The target was a Nif11 domain-containing protein from Synechococcales, possibly a single domain of it. The site comprised its helical residues Tyr7, Leu8, Ala10, Ala11, Leu12, Ser14, Phe15, Thr17, Glu18 and His39, and loop residues Ser16, Gly40 and Tyr41.

Target sequence: MASDQFYLFAALASFSTEIQEKLRRVQTPEAILEIAAQHGYEITLEQLSYYADRLNGEHWIWVNKGEAWRKRFFAKERQLDLQSA

The binder was a 124-residue nanobody, numbered sequentially rather than by an antibody scheme.

Starting sequence: QVQLQESGGGLVQAGGSLKLSCTASGLISSIILMGWFRQIARKKREFVASIATSNGITNYLDSVKGRFIISRDDAKNTLYLQMNSLKPEDTAVYYCAAIAVKRPYDLRDQKVYWGQGTQVTVSS

In silico complex, binder last:
Amino acid sequence: MASDQFYLFAALASFSTEIQEKLRRVQTPEAILEIAAQHGYEITLEQLSYYADRLNGEHWIWVNKGEAWRKRFFAKERQLDLQSA
Amino acid sequence: QVQLQESGGGLVQAGGSLKLSCTASGLISSIILMGWFRQIARKKREFVASIATSNGITNYLDSVKGRFIISRDDAKNTLYLQMNSLKPEDTAVYYCAAIAVKRPYDLRDQKVYWGQGTQVTVSS
């Protein structure tokens, strides 16, 4: 059920240039969850992180940046740095 | 593997209504999302509306929200777009589109299929 919503959101993101533009501007994984919720889909960080290497659209900001960059994007320590600035 | 055929376009006065149809054939069980796009001459194709086949969640372009209604008849494999309160700026070629997957939950192999388009002309 949660997996079905993730696949459907990924498909919607392929259709909508408006969603693609929002996705290109995200700075955190949580922002992606919020975009999905705005469009009717409930997805989790675990799903997004688990499937991230299977997404190939350039609107996913980690695509073509390598595995190390993708893992840092999903890592908790990046989020903690935002709080201490 | 998926063929889409639109119908229902035509000429209508501003304020009027039209209902577009799109019949899907081929590997229709692989379709996870269907939608409508439109193209005004010499401009990029614009997303109009979508509906997910498994749960019916819809999404709309803001400028058509409240005026257009997307729906699907599963038994006929037909997608509809009810267009109400039509304005001259809605004039375009309307295209049916579908996203299909070869395997359930396989994100790497999503494929988009398009129809040939149907003209909608709204006169003032």
């Amino acid at each position: 059920m949660a997996s079905d919503q993730f696949y459907l959101f990924a498909a919607l993101a392929s259709f909508s240039t408006e969603i693609q533009e929002k996705l290109r501007r995200v700075q955190t994984p949580e922002a992606i969850l919020e975009i999905a919720a705005q469009h009717g889909y409930e997805i989790t960080l675990e799903q997004l992180s688990y499937y991230a290497d299977r997404l190939n659209g350039e609107h996913w900001i980690w695509v073509n940046k390598g595995e190390a960059w993708r893992k840092r994007f999903f890592a908790k320590e990046r989020q903690l740095d935002l709080q201490s600035a | 593997q998926v063929q889409l055929q639109e119908s229902g376009g035509g000429l209508v006065q501003a304020g009027g209504s039209l209902k577009l149809s799109c019949t899907a054939s081929g590997l229709i069980s692989s379709i996870i999302l269907m939608g409508w796009f439109r193209q005004i001459a010499r401009k990029k194709r614009e997303f109009v509306a979508s509906i997910a086949t498994s749960n019916g969640i819809t999404n709309y372009l803001d400028s058509v929200k409240g005026r257009f209604i997307i729906s699907r008849d599963d038994a006929k494999n037909t997608l509809y777009l009810q267009m109400n309160s039509l304005k001259p700026e809605d004039t375009a070629v309307y295209y049916c589109a579908a996203i299909a997957v070869k395997r359930p939950y396989d994100l790497r192999d999503q494929k988009v299929y398009w129809g040939q388009g149907t003209q909608v002309t709204v006169s003032s």

All structures and binding effects were computed, not measured. Every mutation was made in the binder, on the current lead, which was initially the starting design.

Candidate 1 combined S54K in CDR2 with Y105F in CDR3. Ser54 had grazed target Leu8; Tyr105 had packed against target Asp4 and Tyr7, with a backbone hydrogen bond to the latter. The prediction left the binder about as potent as the current lead, which was retained. Lys54 formed a salt bridge with target Asp4, while Phe105 kept only the Tyr7 packing, so gains and losses may have cancelled.

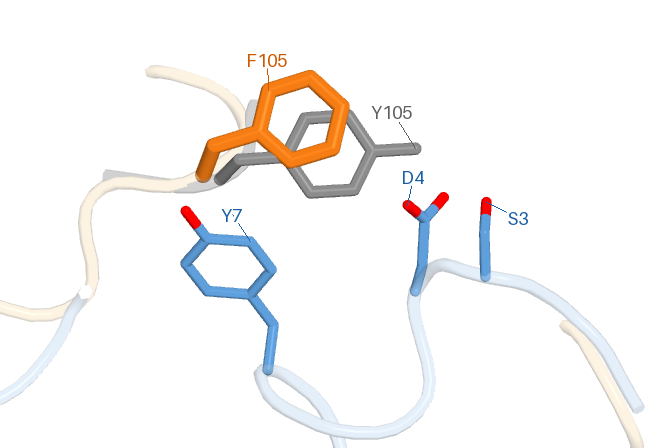
Y105F beside target Ser3, Asp4 and Tyr7, with the old side chain gray, the new one orange and target residues blue. The close-ups each come from a single predicted structure, whose polar contacts are dashed; some don't hold up in repeat predictions, and the text doesn't count them.

Candidate 2 carried S50T, N55R and R108V. Ser50 had rested on target Phe15, Asn55 had brushed target Leu8 and Tyr41, and Arg108 had lain against target Arg54. The set was predicted to reduce affinity and was dropped. Arg55 hydrogen-bonded to the backbone of target Met1, and Val108 made only faint contact. Thr50 moved to target Leu12 and binder Phe47 also left Phe15, suggesting a cost to uncovering that ring.

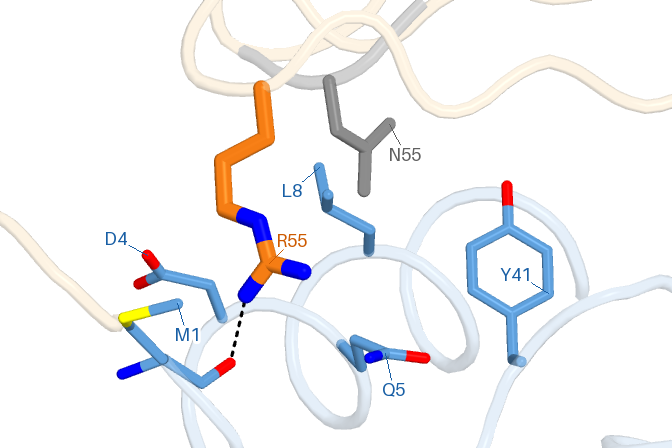
N55R with target Met1, Asp4, Gln5, Leu8 and Tyr41.

Candidate 3 introduced Y105G, R108G and V112T, all in CDR3. Tyr105 had engaged target Asp4 and Tyr7, Arg108 target Arg54, and Val112, faintly, target Phe15. After these mutations, the binder showed a predicted gain in affinity and became the current lead. The new residues made little or no contact, but binder Ile32 gained packing on target Tyr7 and Leu8. Shedding bulk may have let CDR1 settle closer, and removing Arg108 may have eased repulsion from target Arg54.

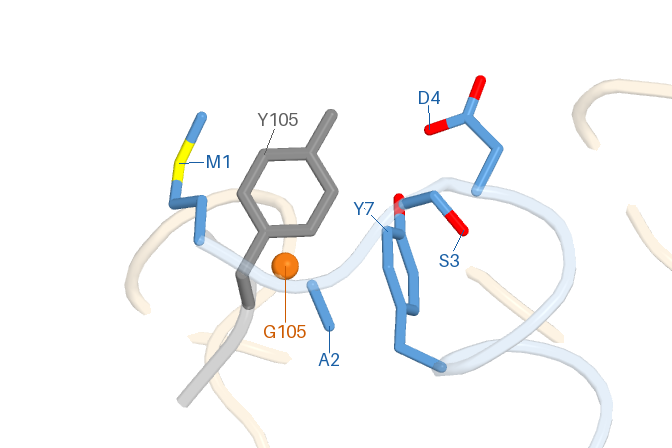
Y105G with target Met1, Ala2, Ser3, Asp4 and Tyr7.

Candidate 4 paired I32L with N55D. Ile32 had packed on target Tyr7 and Leu8, and Asn55 had skimmed target Leu8 and Tyr41. Per the model, the pair probably lowered affinity sharply, and it was discarded. Leu32 traded target Tyr7 for Ala11, while Asp55 remained as peripheral as the asparagine. These modest shifts did not explain so large a loss.

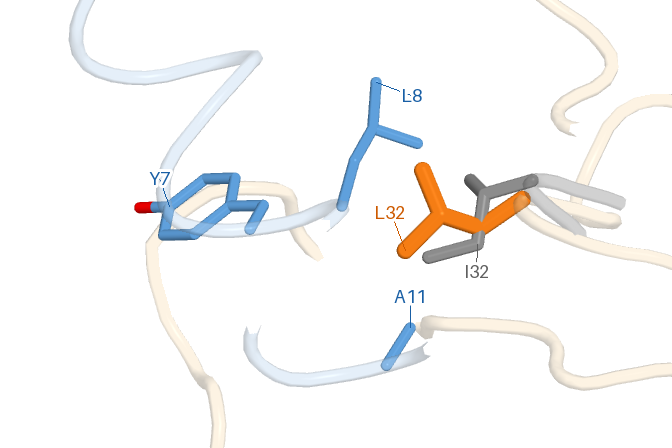
I32L with target Tyr7, Leu8 and Ala11.

Candidate 5 swapped isomers with L33I in CDR1 and I99L in CDR3. Both old residues had packed on target Ala11 and Phe15, and Leu33 also on Leu12. The computed verdict was stabilizing for binding, making this the current lead. Both positions kept their partners. Elsewhere, binder Phe47 gained a backbone hydrogen bond to target Thr17, Gln110 bonded to target Ser14, and Ser50 returned to target Phe15. The altered branching perhaps seated the target helix better.

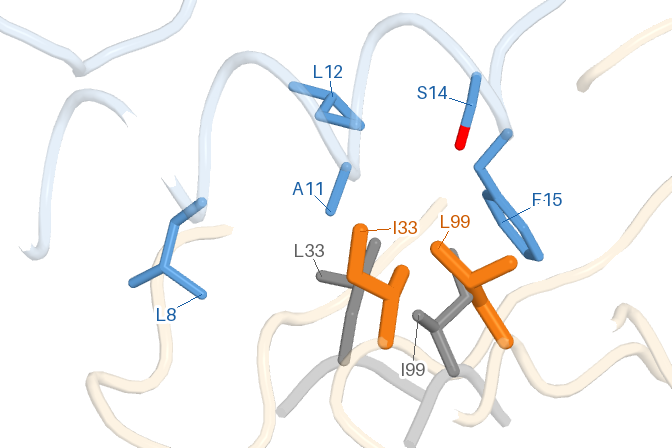
L33I and I99L with target Leu8, Ala11, Leu12, Ser14 and Phe15.

Candidate 6 combined the reversion I33L with I57F. Ile33 had covered target Ala11, Leu12 and Phe15, and Ile57 target Gly40 and Tyr41. The mutations rendered the modelled binder far less potent and were not kept. Leu33 held the same partners, but Phe57 lost target Gly40, binder Asn59 lost its packing and backbone bond with target His39, and binder Phe47 left target Phe15. The larger ring may have pushed CDR2 away.

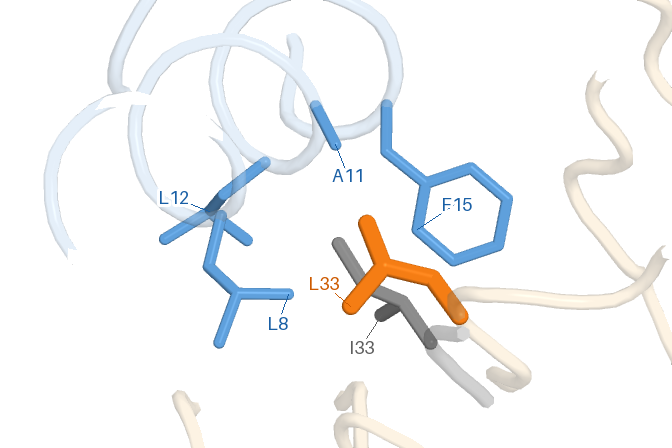
I33L with target Leu8, Ala11, Leu12 and Phe15.

Candidate 7 carried I33V, V101T and G105A. Ile33 had spanned target Ala11, Leu12 and Phe15, Val101 had no stable contact, and Gly105 had grazed target Tyr7. The prediction made this binder less potent than the current lead, which stood. Ala105 packed on target Tyr7 and Thr101 stayed clear, but Val33 reached only target Phe15. One carbon shorter, it probably underfilled the hydrophobic patch.

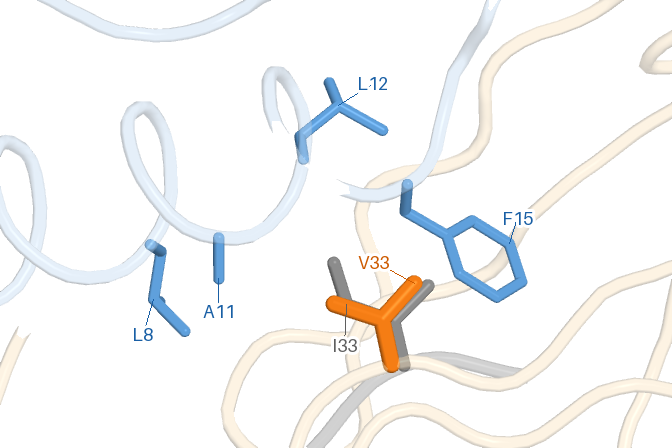
I33V with target Leu8, Ala11, Leu12 and Phe15.

Candidate 8 introduced G35V, A52F and L107Y. Gly35 and Ala52 had lightly touched target Phe15 and Tyr41, respectively, while Leu107 had packed on target Tyr7 and Ala10. The set was predicted to reduce affinity greatly and was abandoned. The complex could not be modelled with confidence. Every mutation added bulk, so crowding was plausible but unconfirmed.

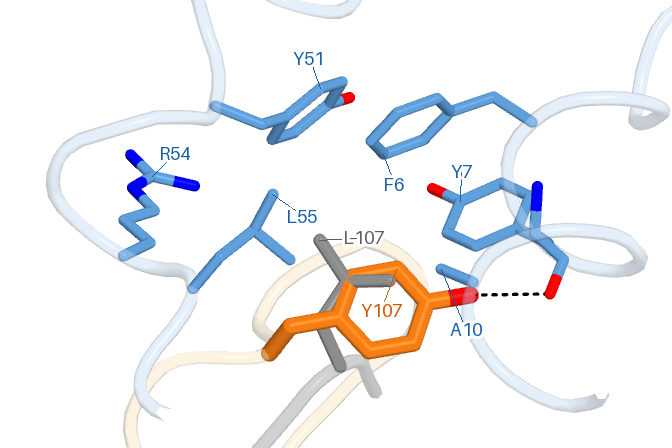
L107Y with target Phe6, Tyr7, Ala10, Tyr51, Arg54 and Leu55.

Candidate 9 paired N55D with Q110K. Asn55 had brushed target Leu8 and Tyr41, and Gln110 had hydrogen-bonded to target Ser14. With both in place, the binder showed a computed gain in affinity and became the current lead. Asp55 hydrogen-bonded to target Tyr41, Lys110 packed on target Ser14, and the backbone of binder Gly105 bonded to target Tyr7. A carboxylate suits a tyrosine hydroxyl, but Asp55 had made no such bond in candidate 4, so any benefit seemed to depend on context.

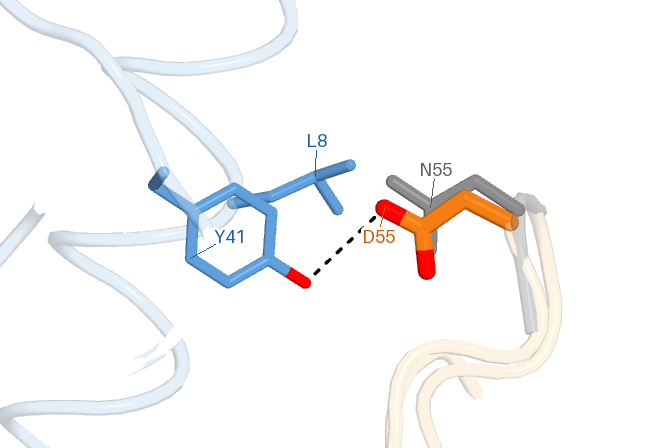
N55D with target Leu8 and Tyr41.

Candidate 10 carried S29G, I32L and A52N. Ser29 had no lasting contact, Ile32 had packed on target Tyr7, and Ala52 had skimmed target Tyr41. Per the model, affinity probably fell, and the current lead stayed. Gly29 remained clear, Leu32 added target Leu8, and Asn52 bonded to target Tyr41. However, binder Gly105 lost its bond to target Tyr7, and Leu107 slid from target Ala10 and Ala11 to Phe6 and Tyr51. Displacing CDR3 may have outweighed the gains.

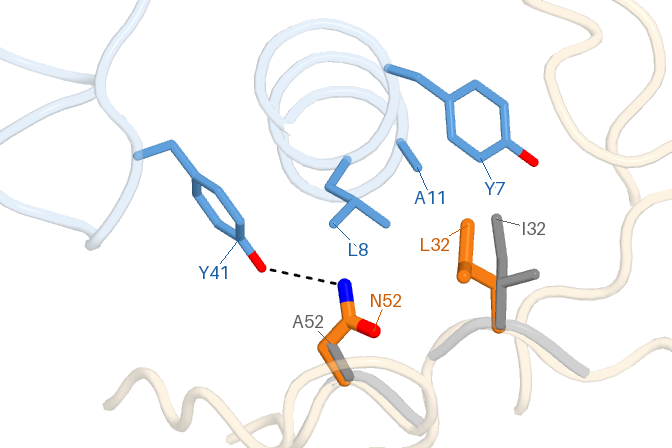
I32L and A52N with target Tyr7, Leu8, Ala11 and Tyr41.

Candidate 11 introduced I33R, M34W and K110L. Ile33 had covered target Ala11, Leu12 and Phe15, Met34 had grazed target Phe15, and Lys110 had rested on target Ser14. The computed verdict was strongly destabilizing, and the set was dropped. Arg33 left target Ala11 and bonded to Tyr41, which binder Asp55 released. Trp34 and Leu110 made only slight contact. A charge in the hydrophobic center was a likely liability.

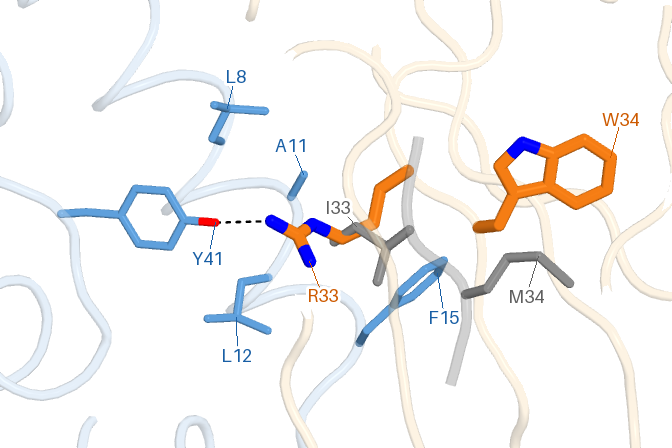
I33R and M34W with target Leu8, Ala11, Leu12, Phe15 and Tyr41.

Candidate 12 combined S54N, N59L and D106E. Ser54 and Asp106 had brushed target Leu8 and Tyr7, respectively; Asn59 had packed on target His39 and hydrogen-bonded to its side chain and backbone. The mutations rendered the binder far less potent in the prediction and were rejected. No reliable binding arrangement emerged. A leucine side chain cannot hydrogen-bond, making N59L a plausible but unisolated cause.

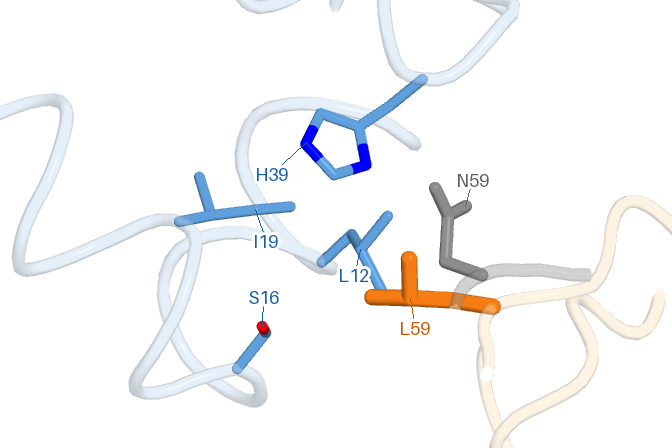
N59L with target Leu12, Ser16, Ile19 and His39.

Candidate 13 carried D55F, G105Y and K110Q. Asp55 had bonded to target Tyr41, the Gly105 backbone to target Tyr7, and Lys110 had packed on target Ser14. The model made this binder much less potent than the current lead, which was kept. Phe55 lay on target Met1, Asp4 and Leu8, Tyr105 engaged target Asp4 and Tyr7, and Gln110 bonded to target Ser14. The new aromatic contacts apparently could not repay the lost Tyr41 and Tyr7 bonds or binder Leu107 leaving target Ala10 and Ala11.

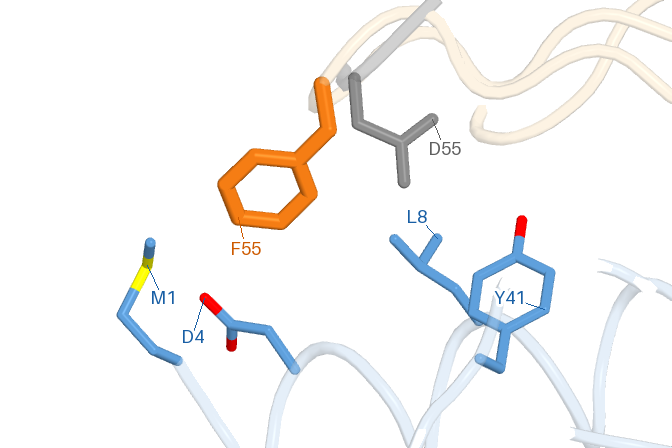
D55F with target Met1, Asp4, Leu8 and Tyr41.

Candidate 14 introduced M34W, A52L and I57V. Met34 had skimmed target Phe15, Ala52 target Tyr41, and Ile57 had packed on target Gly40 and Tyr41. The set was predicted to reduce affinity sharply and was discarded. Trp34 stayed marginal and Leu52 reached target Leu8, but Val57 only grazed target Tyr41. Binder Asp55 lost its bond to that tyrosine and Asn59 loosened from target His39, suggesting that CDR2 had come unseated.

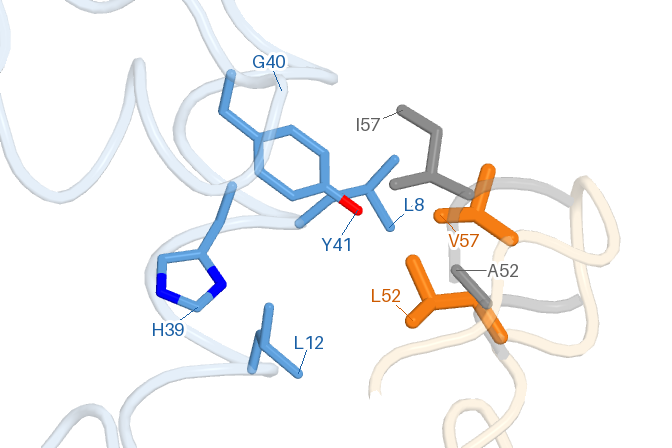
I57V and A52L with target Leu8, Leu12, His39, Gly40 and Tyr41.

Candidate 15 combined G35N, S54Q and I57V. Gly35 had lightly touched target Phe15, Ser54 target Leu8, and Ile57 had lain on target Gly40 and Tyr41. After these mutations, the binder showed a large predicted loss in affinity, leaving the current lead in place. Gln54 stayed peripheral and Val57 lost target Gly40. Asn35 pressed on target Phe15, while binder Ile33 and Ser50 left it and Phe47 lost its bond to target Thr17. The added side chain may have occupied room the ring needed.

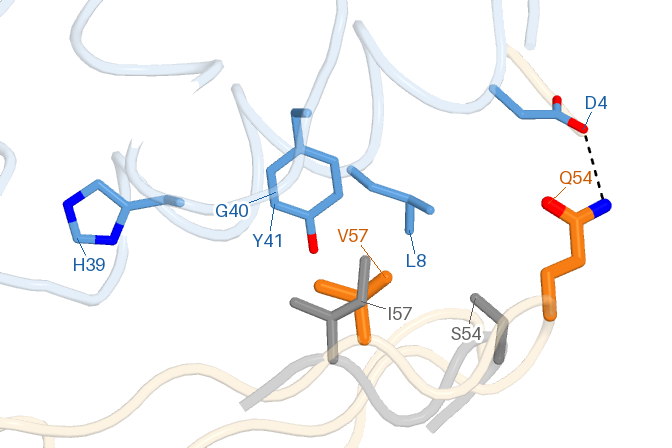
I57V and S54Q with target Asp4, Leu8, His39, Gly40 and Tyr41.

Candidate 16 paired I32L with A52N, replacing residues that had packed on target Tyr7 and brushed target Tyr41, respectively. Per the model, the pair probably lowered affinity, and it was not kept. The contacts shifted as in candidate 10, including the displacement of CDR3. This pair therefore sufficed for the loss, and S29G had apparently mattered little.

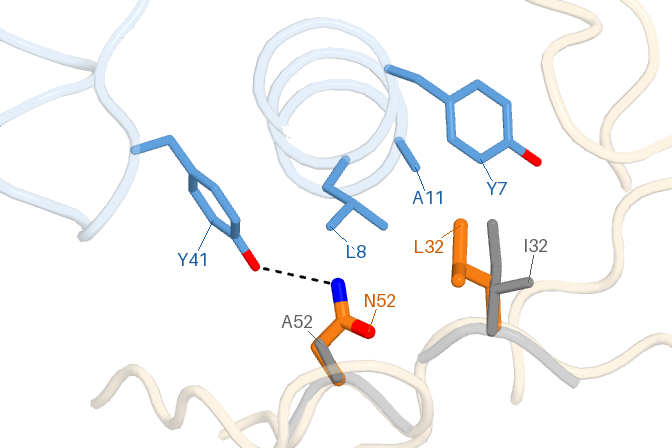
I32L and A52N beside target Tyr7, Leu8, Ala11 and Tyr41.

Candidate 17 carried N59R and D106P. Asn59 had packed on and hydrogen-bonded to target His39, and Asp106 had grazed target Tyr7. The computed verdict was strongly destabilizing, and the current lead stood. Pro106 packed on target Tyr7 and Tyr51. Arg59 spread over target Leu12, His39 and Tyr41, keeping the His39 backbone bond but not the side-chain one. Binder Asp55 and Ile57 lost their hold on the target loop, perhaps crowded out by the arginine.

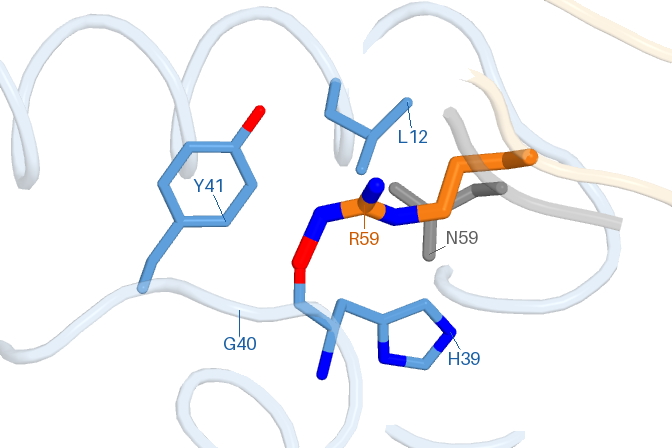
N59R with target Leu12, His39, Gly40 and Tyr41.

The best design overall was candidate 9, carrying L33I, N55D, I99L, Y105G, R108G, Q110K and V112T. Its interface was modelled confidently, and its predicted binding was far better than that of the starting design.

Final sequence: QVQLQESGGGLVQAGGSLKLSCTASGLISSIIIMGWFRQIARKKREFVASIATSDGITNYLDSVKGRFIISRDDAKNTLYLQMNSLKPEDTAVYYCAALAVKRPGDLGDKKTYWGQGTQVTVSS

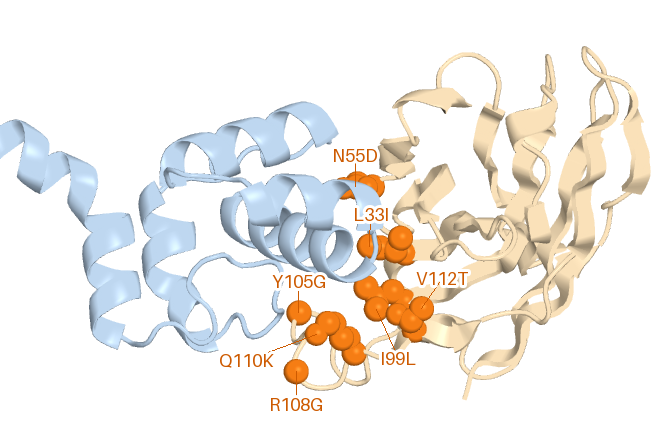
The final complex, with the target pale blue, the binder pale orange and side chains that differ from the start as orange spheres.

The predictions favored a snug, mostly hydrophobic cradle for target Phe15, built from binder Ile33, Phe37, Phe47, Ser50, Ala97 and Leu99, with room left by Gly35. Position 33 did best as isoleucine, covering target Ala11 and Leu12 as well. Along the same helix, they favored binder Ile32 on target Tyr7, Leu107 on target Tyr7, Ala10 and Ala11, and Lys110 on target Ser14, with glycines at 105 and 108. At the neighboring target loop, they favored a short amide, binder Asn59, bonding to His39, a mid-sized aliphatic Ile57 on Gly40 and Tyr41, and an acceptor, Asp55, for Tyr41.

The predictions disfavored designs with valine or arginine at binder position 33, leucine at 32, larger residues at 34, 35 or 52, or replacements for Ile57 or Asn59. Mutations always came in groups, so these individual preferences remained inferences. Overall, the predictions rewarded keeping the central packing and flanking hydrogen bonds intact over adding bulky side chains for new contacts.